The starting design was a nanobody (VHH) modelled against a largely helical surface of a CHAD domain-containing protein from Ignisphaera. None of the binders described was made or assayed; all structures and binding effects were computed.

Target sequence: MIEQVNEVIKKLELAVNRHSMRVKQCKKALREYRRGAATDEDVRNSIAKLLRASKAIRKLLEQLNEYSHFDALDGEASERLHLLAFFISEVSVNEELELWHNILTDSNTIIGVEDLHAQLEHLEQLRQLAHKLFDKTKR

Starting nanobody: QVQLVESGGGLVQAEGSLRLSCLVSGDSFSSAVLGWYRQAPGKQREFVARILIGGFIFYADSVRGRFTISKDNSKKTLYLQMGSLQPEDTAVYYCRLIYKGDYWGQGTQVTVSS

The two are predicted to dock like this:
């Protein structure tokens, strides 16, 4: 159990790093698209990768929030998880929200609007899961 | 099945104020992404203000500090309080709703005289 939690924490660190990379890649694709150097499909493909990265974070947070033995974690693991939870809620979610705002600035949305609504609800849930984990790992 | 109706536009002198309303018919107003855009003659429609899920609010740089976006879920109404209006704010103002569909209102004219 503690070893499984440490493995999930490591996966969460990797997933957070990947998500940050995908946000940057989407921003680049949007800049290229707006100057006529990239296609609609290039932007949609970068968005698809971001959506998968965002979902991976949520799945790992759901796993971690199901554990009931946080008081059994050593102090280093608990602190690492506490900081990751803060980073997700205050940096990762906000960076993705800024991206969606920037995409929506155009009057013509280049993504599926049904997917957008689902993704924005997902980000709110992601923030709530991260806050819950942050509270559980306080020392 | 969603309809958006803007109102509250009109003629106002520079430095004046107006409050635009957008009444939304249909379900899920409270969960929608809501925004205001404007289109001046001969120009492309431009973003003015937006409320995202979770209550995050964004403004175009040109209106920040002068305009305030808000909503009333019980009345299914989106608002834009516009202050310190300038002739450059003259445009047709549109509300936009995104919730499993992308919907636009018919627009309301705002004219700011110098």
């Amino acid at each position: 159990m503690i070893e499984q939690v440490n493995e999930v924490i490591k996966k969460l660190e990797l997933a957070v790093n990947r998500h940050s990379m995908r946000v940057k890649q989407c921003k680049k694709a949007l800049r290229e698209y707006r100057r006529g150097a990239a296609t609609d499909e290039d932007v949609r493909n970068s968005i698809a990768k971001l959506l998968r990265a965002s979902k991976a974070i949520r799945k790992l947070l759901e796993q971690l929030n199901e554990y009931s033995h946080f008081d059994a974690l050593d102090g280093e693991a608990s602190e690492r998880l506490h900081l990751l939870a803060f980073f997700i809620s205050e940096v990762s979610v906000n960076e993705e929200l800024e991206l969606w705002h920037n995409i929506l600035t155009d009057s013509n949305t280049i993504i599926g609007v049904e997917d957008l609504h689902a993704q924005l609800e997902h980000l709110e849930q992601l923030r709530q899961l991260a806050h819950k984990l942050f509270d559980k790992t306080k020392r | 099945q969603v309809q958006l109706v803007e109102s509250g536009g009109g003629l106002v002198q520079a430095e004046g104020s107006l409050r635009l309303s957008c009444l939304v018919s249909g379900d899920s107003f409270s969960s929608a992404v809501l925004g205001w855009y404007r289109q001046a003659p001969g120009k492309q429609r431009e973003f003015v203000a937006r409320i995202l899920i979770g209550g995050f609010i964004f403004y175009a740089d040109s209106v920040r500090g002068r305009f305030t976006i808000s909503k009333d879920n019980s009345k299914k109404t989106l608002y834009l309080q516009m202050g310190s209006l300038q002739p450059e704010d003259t445009a047709v103002y549109y509300c936009r709703l995104i919730y499993k569909g992308d919907y636009w209102g018919q627009g309301t004219q705002v004219t700011v005289s110098s």

Residues were numbered sequentially along each chain, without an antibody numbering scheme. In the nanobody's CDR2, R50 hydrogen-bonded to the side chain of target H101 and the backbone of H101 and L104, and also lay against L104. F58 rested on target E98 and H101, L52 and F56 on target L97, and I53 on target H117 and L120. The backbone of S31, in CDR1, hydrogen-bonded to target H117.

In CDR3, R96 bonded to the target backbone at L104 and D106, while I98 and Y99 met target V113 and H117, respectively. From the framework, Y37 bonded to the backbone of target L104, F47 lay against target H101 and T105, and W104 against target S107. Each mutant was compared with its parent, the best design up to that point.

## Mutant 1: G101N

What G101N produced was weaker predicted binding. This CDR3 glycine had grazed target V113, whereas asparagine made no lasting contact. The loop may have needed glycine's small size or backbone freedom.

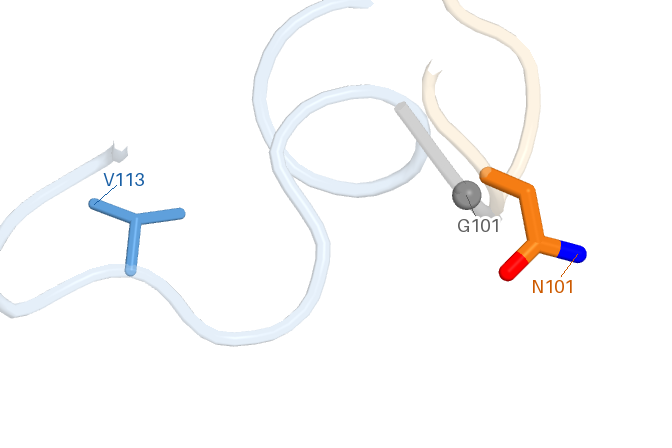
G101N beside target V113, with the old side chain in gray, the new one in orange and the target in blue. Here and below, any dashes link polar atoms that lie close in one sampled model; only those that persist from model to model count as bonds in the text.

## Mutant 2: F58N

Relative to the parent, F58N made the modelled interaction far weaker. The CDR2 phenylalanine had covered target E98 and H101, and with asparagine the nanobody could not be placed reliably. A small polar amide probably could not replace the ring's broad surface.

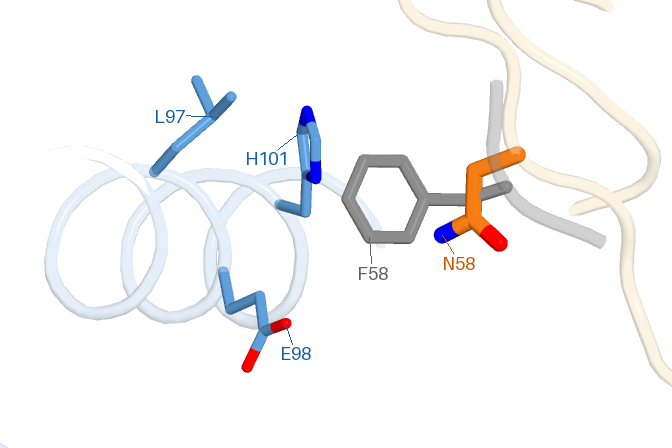
F58N with target L97, E98 and H101.

## Mutant 3: F58H

When F58H was examined, predicted binding was greatly diminished. No dependable binding geometry emerged to compare with phenylalanine's fit against target E98 and H101. Histidine is aromatic but smaller and more polar, which suggested that a ring alone was insufficient.

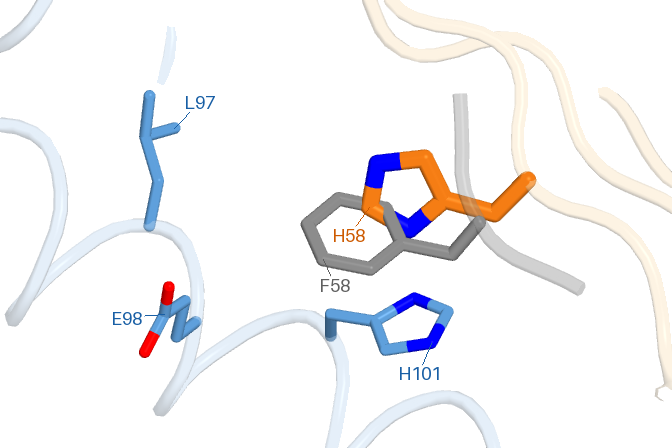
F58H with target L97, E98 and H101.

## Mutant 4: G55S

With G55S, predicted affinity was raised, and this mutant became the parent. Neither residue at this CDR2 position held a steady contact with the target. Elsewhere, binder I98 gained packing against target L104, and binder R96 lost its bond to the backbone of target D106. Serine may have altered the loop's preferred shape, but the contacts did not explain the gain.

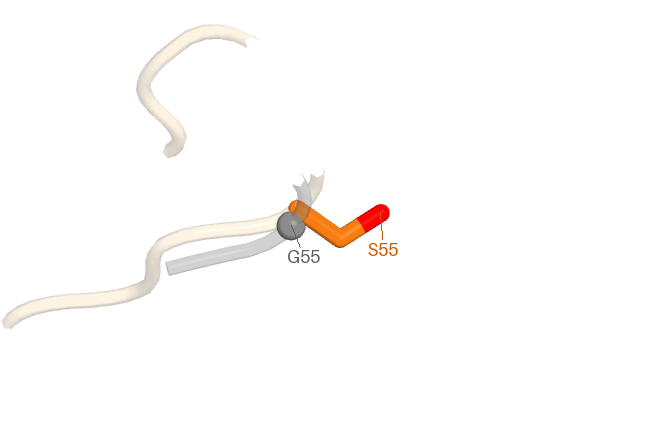
G55S, with no target residue near enough to be drawn.

## Mutant 5: R50M

The binding prediction for R50M was a large loss. In the parent, this CDR2 arginine hydrogen-bonded to target H101 and T105 and leaned on L104; the mutant had no reliable placement. Methionine offers a long, flexible chain but no hydrogen-bond donors, a likely reason for the loss.

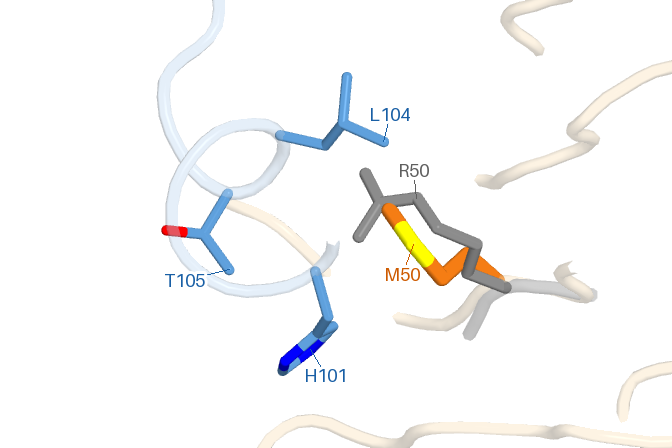
R50M with target H101, L104 and T105.

## Mutant 6: D102T

What D102T produced was essentially unaltered predicted binding, and the parent was retained. The CDR3 aspartate had no persistent target contact, and threonine only brushed target N108, apparently too lightly to matter in this parent.

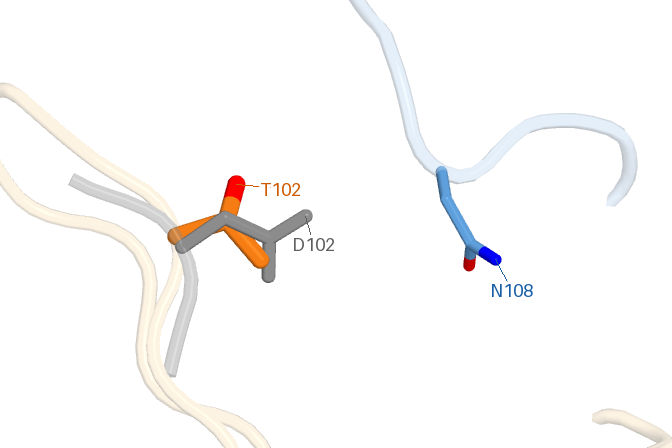
D102T with target N108.

## Mutant 7: G54Y

G54Y made the modelled interaction neither clearly stronger nor weaker, and was not kept. The CDR2 glycine had scarcely reached target E124, whereas tyrosine lay against it and hydrogen-bonded to target E121. The cost of replacing a flexible glycine may have offset these new contacts.

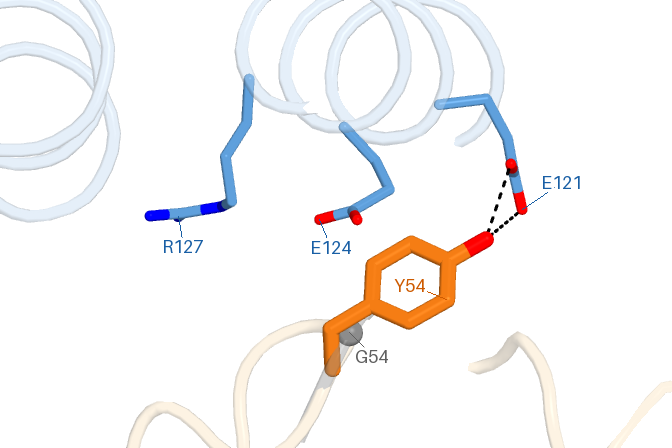
G54Y with target E121, E124 and R127.

## Mutant 8: S31Y

S31Y was examined in CDR1, and computed binding was diminished by it. The backbone hydrogen bond to target H117 was present with either residue, so the contacts left the decline unexplained. The bulkier side chain gained no interaction of its own.

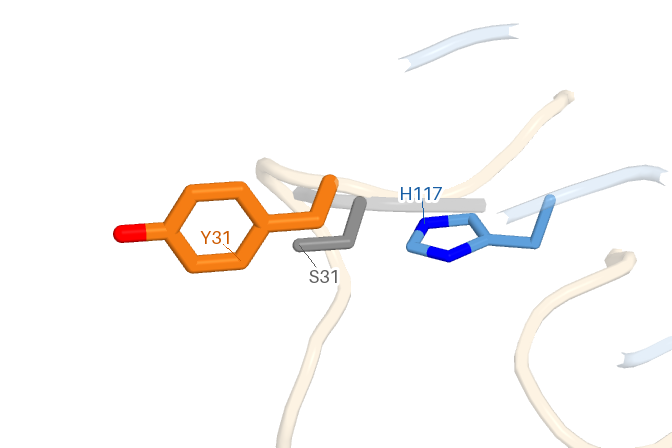
S31Y with target H117.

## Mutant 9: I53N

With I53N, expected affinity stayed about level, and the parent stood. The CDR2 isoleucine had rested on target L120 and E121, while asparagine only skimmed L120. That packing therefore seemed to contribute little in this parent.

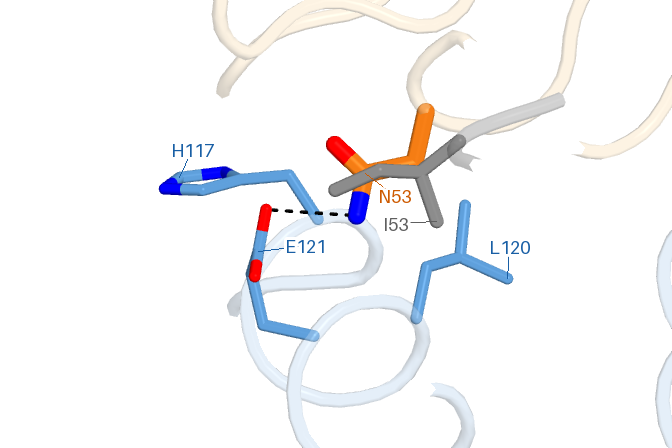
I53N with target H117, L120 and E121.

## Mutant 10: F58N

The prediction for F58N, now in the parent carrying G55S, was again a large loss of binding. Removing the ring from target E98 and H101 once more left no trustworthy model of the complex, so serine at binder position 55 did not appear to compensate.

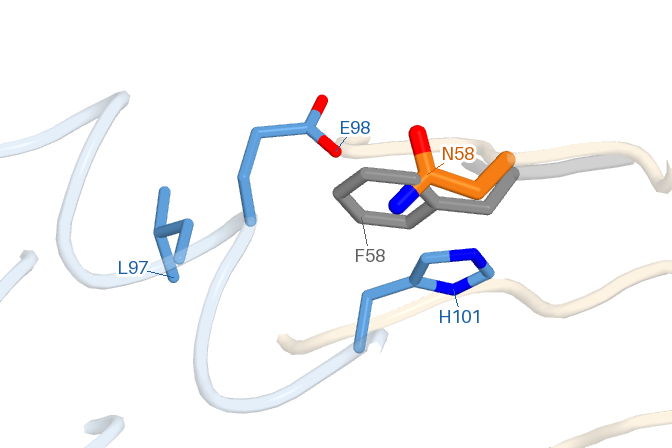
F58N with target L97, E98 and H101.

## Mutant 11: R50Y

What R50Y produced was much weaker predicted binding. Tyrosine kept a hydrogen bond to target H101 and lay against H101 and L104, but lacked arginine's bonds to T105 and the H101 backbone. Binder S31 and I53 gained packing on target H117, as did binder V33 on target L104. However, binder L52 and F56 lost target L97, and F58 lost target E98. The rigid ring may have shifted CDR2 away from that patch.

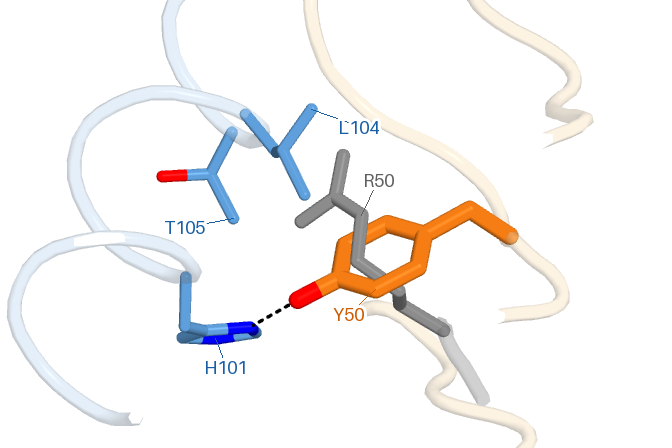
R50Y with target H101, L104 and T105.

## Mutant 12: F58D

Relative to the parent, F58D made the computed interaction far weaker, and no bound arrangement could be assigned with confidence. Aspartate removed the ring that had covered target E98 and H101, and its negative charge may also have repelled E98.

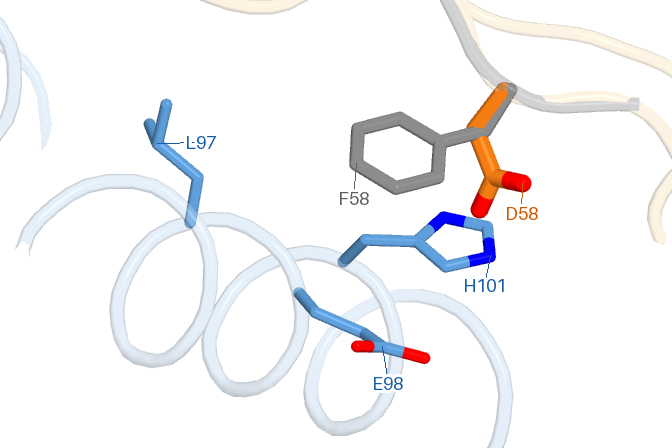
F58D laid onto the earlier design's pose, with target L97, E98 and H101.

## Mutant 13: R50T

When R50T was examined, predicted binding was sharply diminished, and the nanobody's position became uncertain. Threonine can form hydrogen bonds, but was probably too short to span target H101, L104 and T105 as arginine had. All three replacements pointed to a need for both reach and multiple donors.

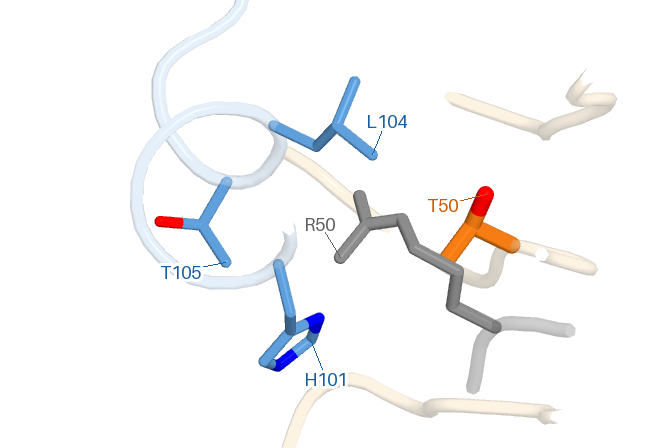
R50T with target H101, L104 and T105.

## Mutant 14: I98Y

With I98Y, predicted affinity was raised, and the edit joined G55S in the parent. The CDR3 isoleucine had contacted target L104; tyrosine kept that contact and also reached target L116. Its larger ring plausibly filled more of the hydrophobic space between the two leucines.

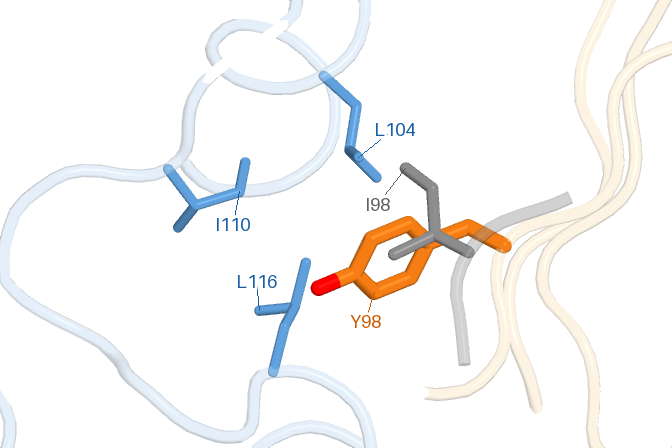
I98Y with target L104, I110 and L116.

## Mutant 15: Y99R

The binding prediction for Y99R was no appreciable change, and the edit was not carried forward. The CDR3 tyrosine had lain against target H117, which arginine touched only lightly. Binder S31 gained packing on the same histidine, perhaps making up the difference.

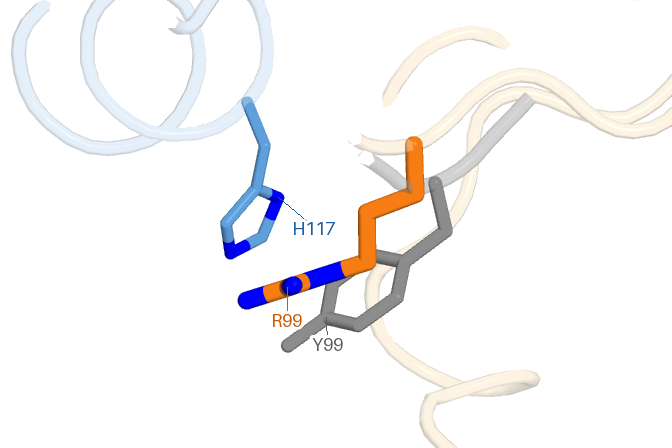
Y99R with target H117.

## Mutant 16: D102T

What D102T produced in the parent carrying G55S and I98Y was much tighter predicted binding, and it was kept. Aspartate had only grazed target N108, whereas threonine packed against this loop residue and hydrogen-bonded to its backbone. Binder S31, L52 and I53 gained packing on target H117, L120 and E124, respectively, while binder Y99 lost its contact with H117.

The same edit had been neutral before I98Y was present. That tyrosine may have positioned CDR3 so that a small, uncharged side chain could settle against the target loop.

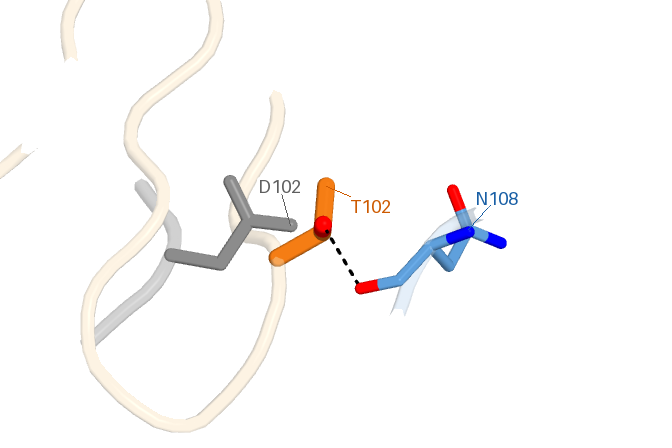
D102T with target N108.

## Mutant 17: R96Y

Relative to the new parent, R96Y made the modelled interaction weaker. The CDR3 arginine had hydrogen-bonded to the target backbone at L104 and S107, while tyrosine made only glancing contact with L104. A rigid ring with one hydroxyl probably could not engage both backbone carbonyls.

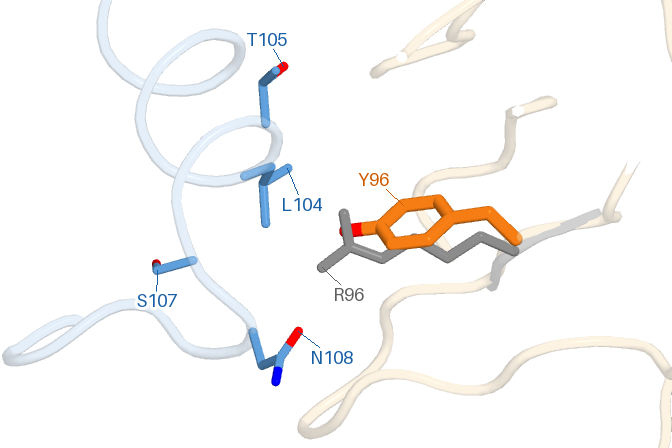
R96Y with target L104, T105, S107 and N108.

## The final design and the target's preferences

The best design overall was mutant 16, carrying G55S, I98Y and D102T. It was predicted to bind far better than the starting nanobody, with a confidently modelled interface.

Final nanobody: QVQLVESGGGLVQAEGSLRLSCLVSGDSFSSAVLGWYRQAPGKQREFVARILIGSFIFYADSVRGRFTISKDNSKKTLYLQMGSLQPEDTAVYYCRLYYKGTYWGQGTQVTVSS

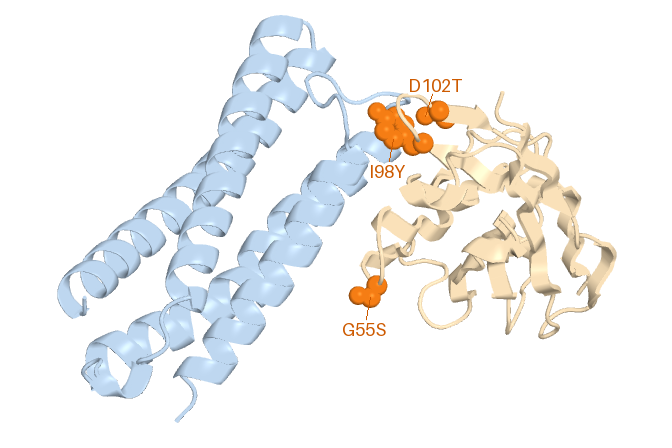
The whole final complex, with the target in pale blue, the binder in pale orange and side chains that differ from the start as orange spheres.

The predictions favored a binder anchored on the target helix running from L97 to T105. This called for a large hydrophobic ring at binder position 58, against target L97, E98 and H101, and for arginine at position 50, bonding to target H101 and T105. Arginine was also preferred at position 96, facing the target backbone. Binder V33, Y37, F47, L52 and F56 surrounded these anchors but were not varied.

Beyond that core, the predictions favored tyrosine at binder position 98, across target L104 and L116, and, once it was present, threonine at 102 against target N108. Serine at 55 seemed to help indirectly. The edits tried at 53, 54 and 99 were tolerated without benefit. The changes to avoid were smaller, more polar side chains at 58, replacement of either arginine, tyrosine at 31, and asparagine in place of the glycine at 101.